Student: We start with a nanobody against a bacterial EthD domain-containing protein.

Target: MYKVVGLLKRPEGVEIEDFHRWWLEEHAEKVKKWPGLVRYCINLATTDDQVYDGVAEVWFDKREQMDSAFSKPEGQRARQSATDGSREIVILLTEEHVMVDG

Starting nanobody: QVQLQESGGGLVQAGGSLRLSCAASGTDFRIEEMGWYRQAPGKERELVAGIDDGGSTNYADSVKGRFTISRDNAKNTVYLQMNSLKPEDTAVYYCAVWTTSRGGVTYLRLYWGQGTQVTVSS

Predicted complex (target, then binder):
């Protein structure tokens, strides 16, 4: 499967708990609307002193769906939302390889 | 690394015009999307205008019809033409640029400019 991986860092002066609440309650609603997404997970950093404050993962069956996600209106709105709410954003476009599967 | 250089801010009377520029420089990058944000004292930063690599634009309702965003891909530069300026447009304006690597591994990264002050007097 193919995965969009997004790393976000909170703006200066924003408490990590408020940033995580914004992420789960506001930003996530925009990502949920992405056409073709298979699975969506948000991984919250457990401490406030890490390089990033969390990692989002969005799965797709086909590479083309992943590669075009941000050119579609839903992706543009989610990218804008992330830009509005974050000091730093890094997005990786990946191919998932399961090394252990139960 | 990508560096952003903003210019074109300043003091202008209401009804006047300004043109902001943001030039991106560095190695091993390609620009996906560029935009302008602004932050007035005591307010949250807000989107003003954005433009993607295909030339599609979007604007905040408060600036539609007055502001025009454009880009020059050869110079990696985004512009904001601001006409019919109002005191409410007074803010620090920030360039935001989304980039990917030019190599075989694709990723997207957000860069911010340092900001340029726009002051509109009545």

How does it sit?

Tutor: Every structure and outcome here is computed, not measured. Numbering is sequential along each chain, with no antibody scheme. The binder's CDR3 runs along a target strand, L108 and L110 making backbone hydrogen bonds to I91 and I89. Binder W98 lies against target R79, I89 and I91. In CDR1, E32 and E33 form salt bridges with R79, while framework Y37 and W112 rest on the helix bearing target T83.

Student: What does E33I do to the strength of the complex?

Tutor: Nothing notable is predicted. Isoleucine gives up the salt bridge and only grazes target R79, so that bridge seems dispensable. We keep E33.

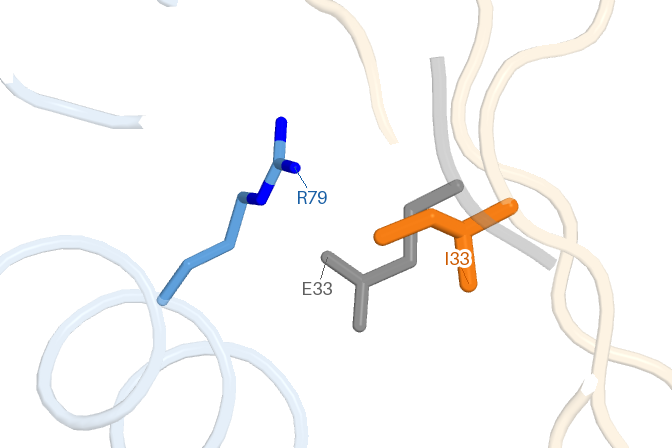
Binder E33I beside target R79, with the old side chain gray, the new one orange and target residues blue. Here and below, any dashes link polar atoms that lie close in one sampled model; some don't hold up in repeat predictions, and the text doesn't count them.

Student: How would binding shift with Y107W, in CDR3?

Tutor: It would probably strengthen. Tyrosine rests against target L92, whereas tryptophan only brushes I91 and L92, so the contacts don't explain the gain. W107 joins the best design so far.

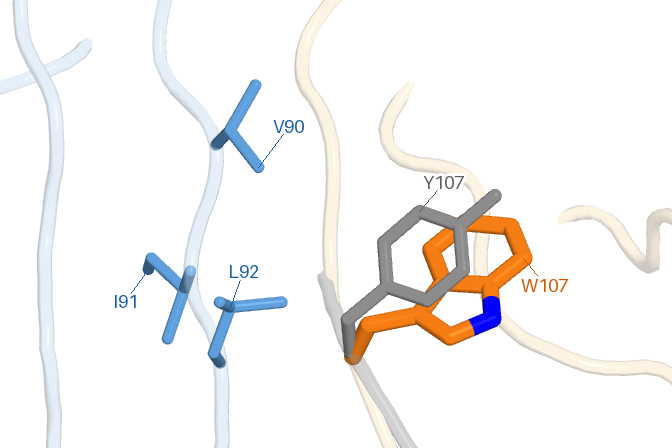
Y107W near target V90, I91 and L92.

Student: Does the binder attach better after E32L/E33D?

Tutor: No, it is predicted to attach about as before. L32 loses its hold on target R79, but D33 keeps a salt bridge there. One acid may suffice. Neither substitution is kept.

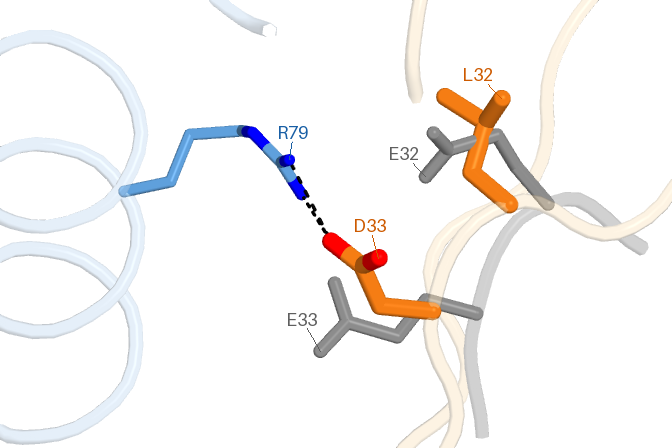
E32L/E33D beside target R79.

Student: Does L108R cost us binding?

Tutor: Yes, a large loss is predicted. The backbone bond survives, but leucine's packing against target F70 and I91 goes, and a positive charge lands near R79. Both probably hurt.

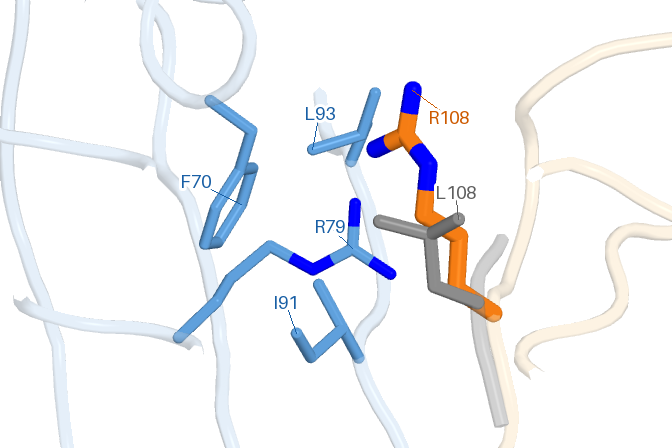
L108R among target F70, R79, I91 and L93.

Student: What does L110M do to the complex?

Tutor: It weakens it greatly in the model. Methionine retains leucine's contacts with target T83 and I89, backbone bond included, so they offer no explanation. Perhaps the branched, less flexible leucine fits better.

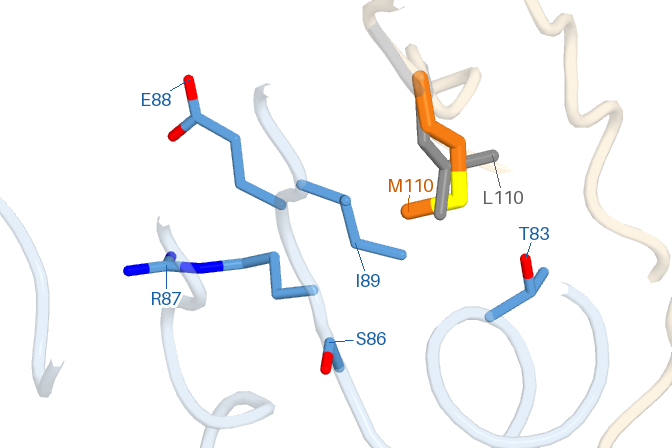
L110M near target T83 and I89.

Student: How would binding shift with R109Y?

Tutor: It would likely weaken sharply. This CDR3 arginine pairs with target E88 and leans on V90. With tyrosine, the binder has no reliable predicted placement, so blaming the lost charge is only a guess.

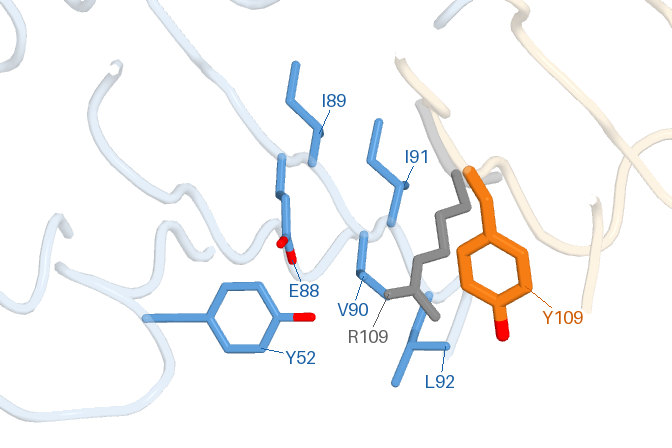
R109Y near target E88 and V90.

Student: Does it attach better after L108I/L110F?

Tutor: No, far less well, by prediction. Both leucines anchor CDR3 to the target strand, and replacing them leaves the docking uncertain. We can't apportion the damage.

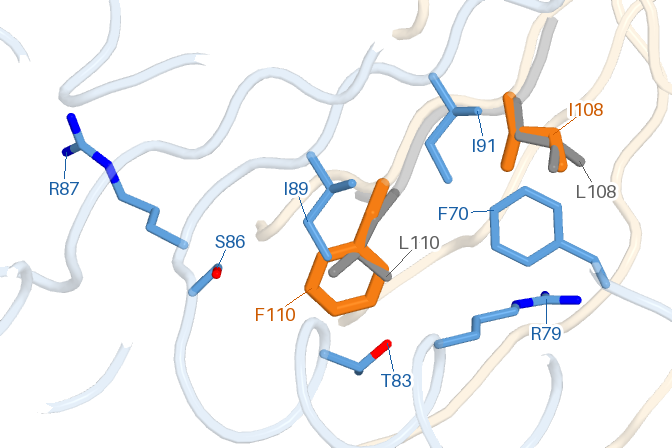
L108I/L110F near target F70, T83, I89 and I91.

Student: Does V105Y/L108V cost us anything?

Tutor: Yes, a heavy loss is expected. Beforehand, CDR3's V105 touches target L93, and L108 meets F70 and I91. The variant has no dependable modelled arrangement, and either substitution could be responsible.

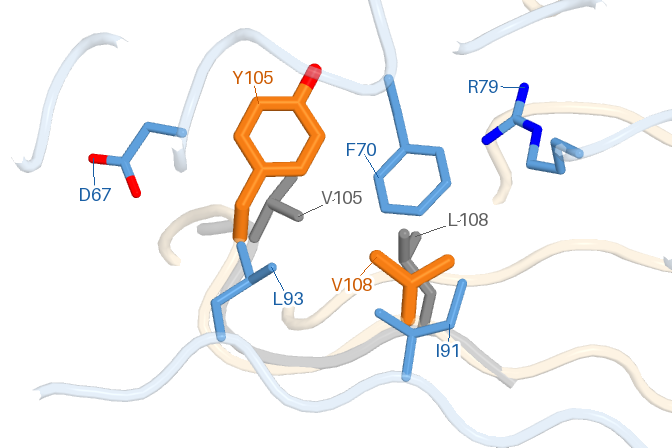
V105Y/L108V near target F70, I91 and L93.

Student: What does R102V/L108F do to the complex?

Tutor: It is predicted to strengthen it. Position 102, in CDR3, makes no lasting target contact with either residue. F108 keeps the backbone bond and the packing against target F70 and I91, which a larger, aromatic side chain may cover better. This pair alone can't assign credit. Both are carried forward.

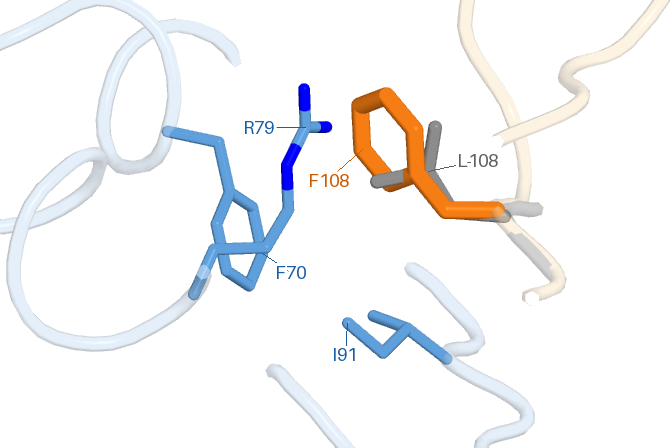
L108F beside target F70, R79 and I91.

Student: How would R109Y shift binding on this new background?

Tutor: It would again probably weaken greatly. Here R109 simply rests on target V90. Tyrosine touches V90 and E88 and hydrogen-bonds to E88, while framework R45 gains a bond to the target's S86 backbone. These added contacts leave the loss unexplained, though a positive charge may matter near acidic E88.

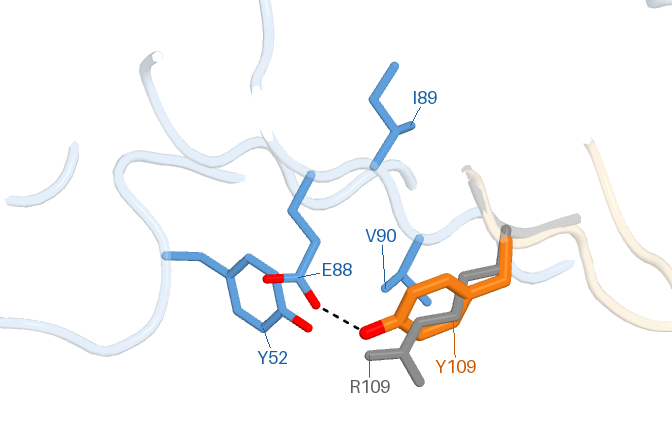
R109Y beside target Y52, E88, I89 and V90.

Student: Does it attach better after E32D?

Tutor: Yes, the prediction improves. Both acids form a salt bridge with target R79; the shorter aspartate may hold it with less flexibility to lose. D32 enters the best design so far.

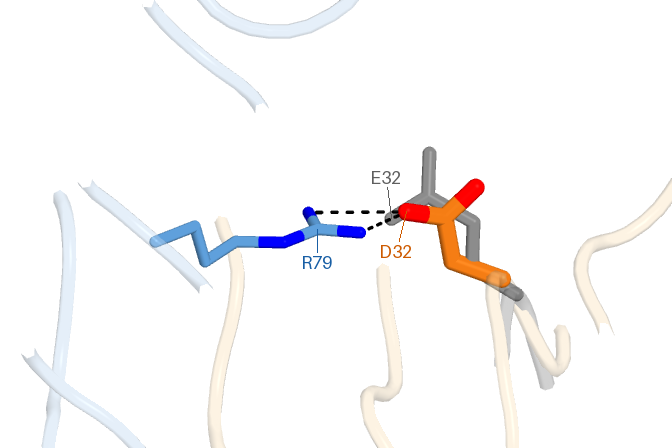
E32D beside target R79.

Student: Does going back with F108L cost us binding?

Tutor: Yes, predicted binding drops. Leucine meets the same target residues, F70 and I91, and keeps the backbone bond. With V102 unchanged, this isolates a benefit from phenylalanine, plausibly fuller packing. F108 stays.

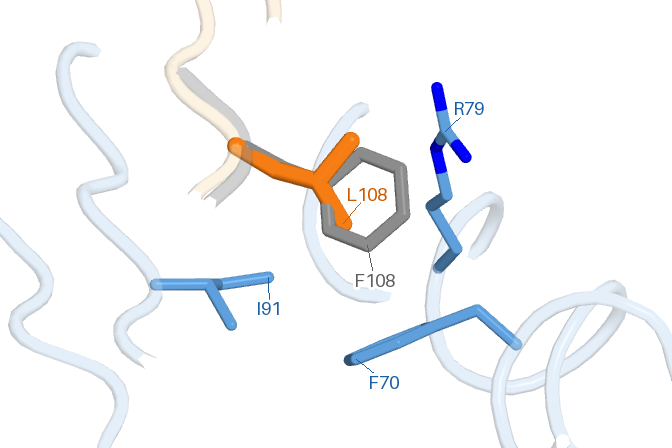
F108L beside target F70, R79 and I91.

Student: What does E33L/L110Y do to the complex?

Tutor: It weakens it severely in the model. L33 lets go of target R79. Y110 keeps leucine's contacts and also reaches R87 and E88, but binder Y37 stops packing on D84, and W112 loses T83 and its bond to the R87 backbone. Since E33I is tolerated, I suspect the bulky tyrosine displaces these neighbours, though it isn't tested alone.

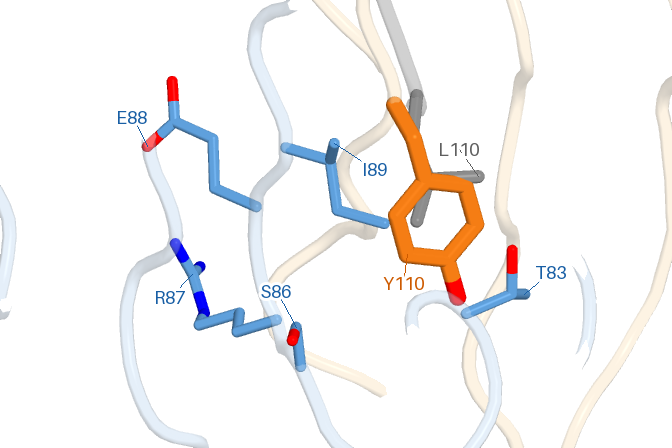
L110Y near target T83, R87, E88 and I89.

Student: How would binding shift with W98V?

Tutor: It would likely fall steeply. This CDR3 tryptophan spans target R79, I89 and I91 and hydrogen-bonds to T83. Valine lacks both the reach and the ring NH, and the binder's modelled position becomes unreliable.

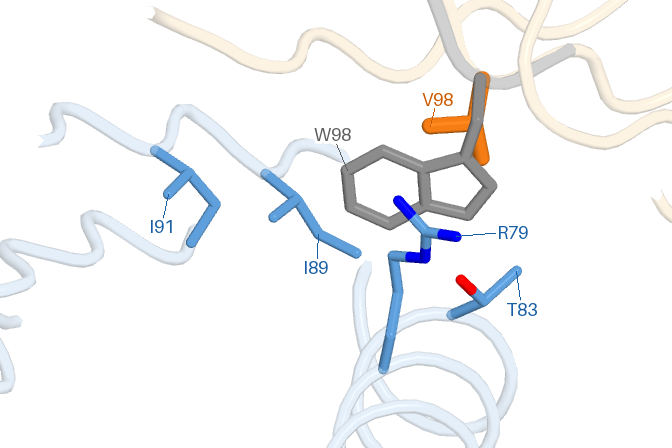
W98V among target R79, T83, I89 and I91.

Student: Does it attach better after W98D?

Tutor: No, much worse is predicted, again without a trustworthy arrangement. An acid might seem suited to target R79, but it probably can't replace a broad ring against nonpolar I89 and I91.

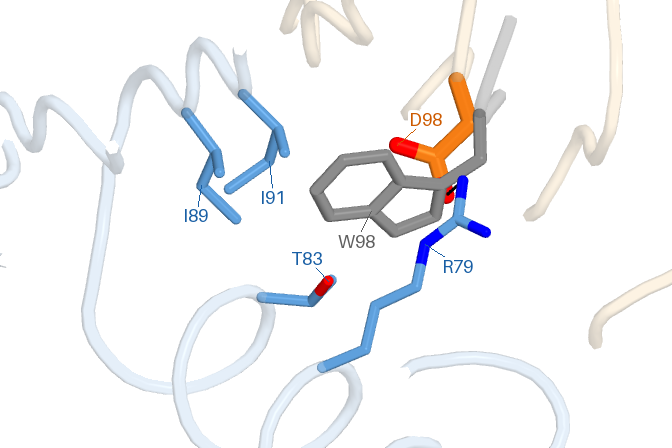
W98D among target R79, T83, I89 and I91.

Student: Does E33N/W107R cost us anything?

Tutor: Yes, the computed loss is large, and the docking is unclear. The pair removes an acid that bridges to target R79 and a ring that skims I91 and L92. Arginine may suit that nonpolar surface poorly, but neither substitution is isolated.

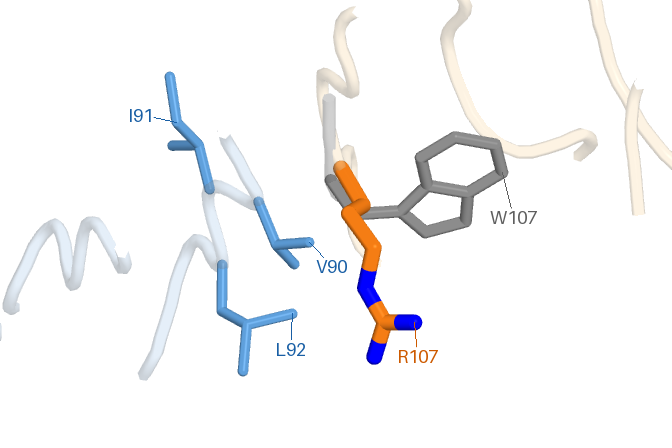
W107R near target V90, I91 and L92, with the variant laid onto the earlier design's pose.

Student: What does V105G/F108S do to the complex?

Tutor: It is predicted to weaken it greatly. Glycine, like valine, hardly touches target L93. Serine keeps the backbone bond to I91 but loses the packing against F70 and I91. That is the likelier cause, although glycine could also loosen the loop.

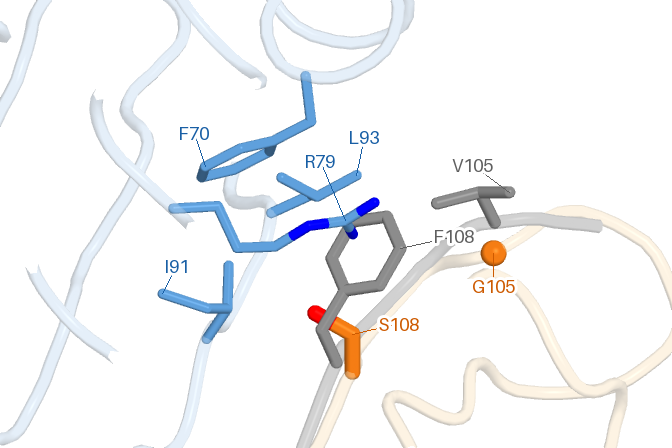
V105G/F108S near target F70, I91 and L93.

Student: How would binding shift with E33S?

Tutor: It would probably not shift. Serine trades the salt bridge to target R79 for a hydrogen bond, while binder D32 still supplies a negative charge. E33 stays.

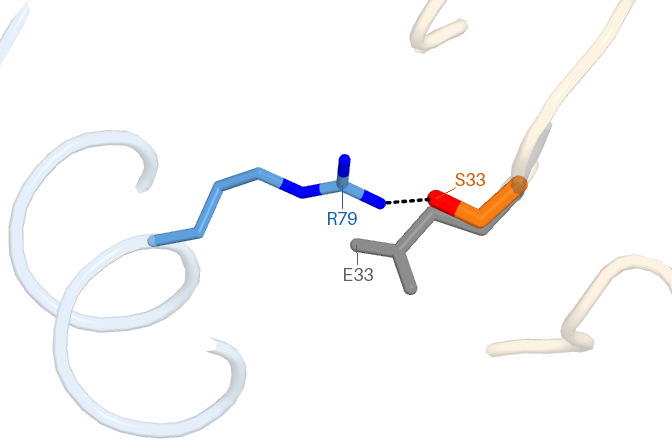
E33S beside target R79.

Student: Which design comes out best overall?

Tutor: The one carrying E32D/R102V/Y107W/L108F. It is predicted to bind far better than the start, with a confidently modelled interface.

Final nanobody: QVQLQESGGGLVQAGGSLRLSCAASGTDFRIDEMGWYRQAPGKERELVAGIDDGGSTNYADSVKGRFTISRDNAKNTVYLQMNSLKPEDTAVYYCAVWTTSVGGVTWFRLYWGQGTQVTVSS

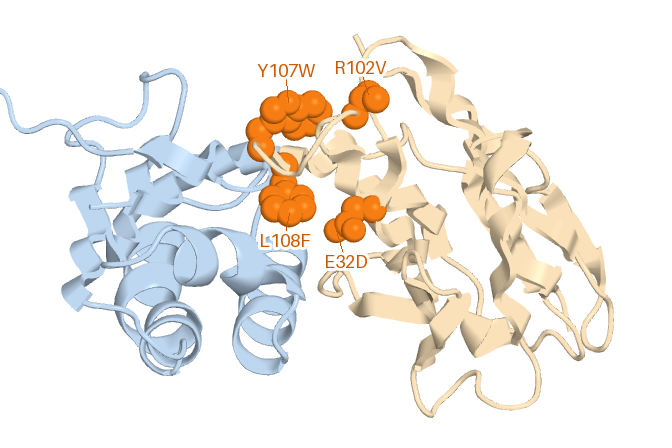
The whole final complex, with the target pale blue, the binder pale orange and the side chains that differ from the start as orange spheres.

Student: So what does this target want from a binder?

Tutor: The predictions favor a CDR3 paired backbone to backbone with the target strand, through binder T106, F108 and L110 to target L93, I91 and I89. Those bonds need well-fitted side chains alongside them: phenylalanine at 108 against F70 and I91, leucine at 110 against T83 and I89, and tryptophan at 98 spanning strand and helix. Framework Y37 and W112 add packing around target T83.

They also favor aspartate at 32 facing target R79, arginine at 109 and, for unclear reasons, tryptophan at 107. Position 33 is more forgiving, accepting isoleucine or serine.

They argue against small or acidic residues at 98, positive charge at 108, tyrosine at 109 and even methionine at 110. Smaller side chains at 108 and aromatic ones at 110 also look risky, though that evidence comes mostly from paired substitutions.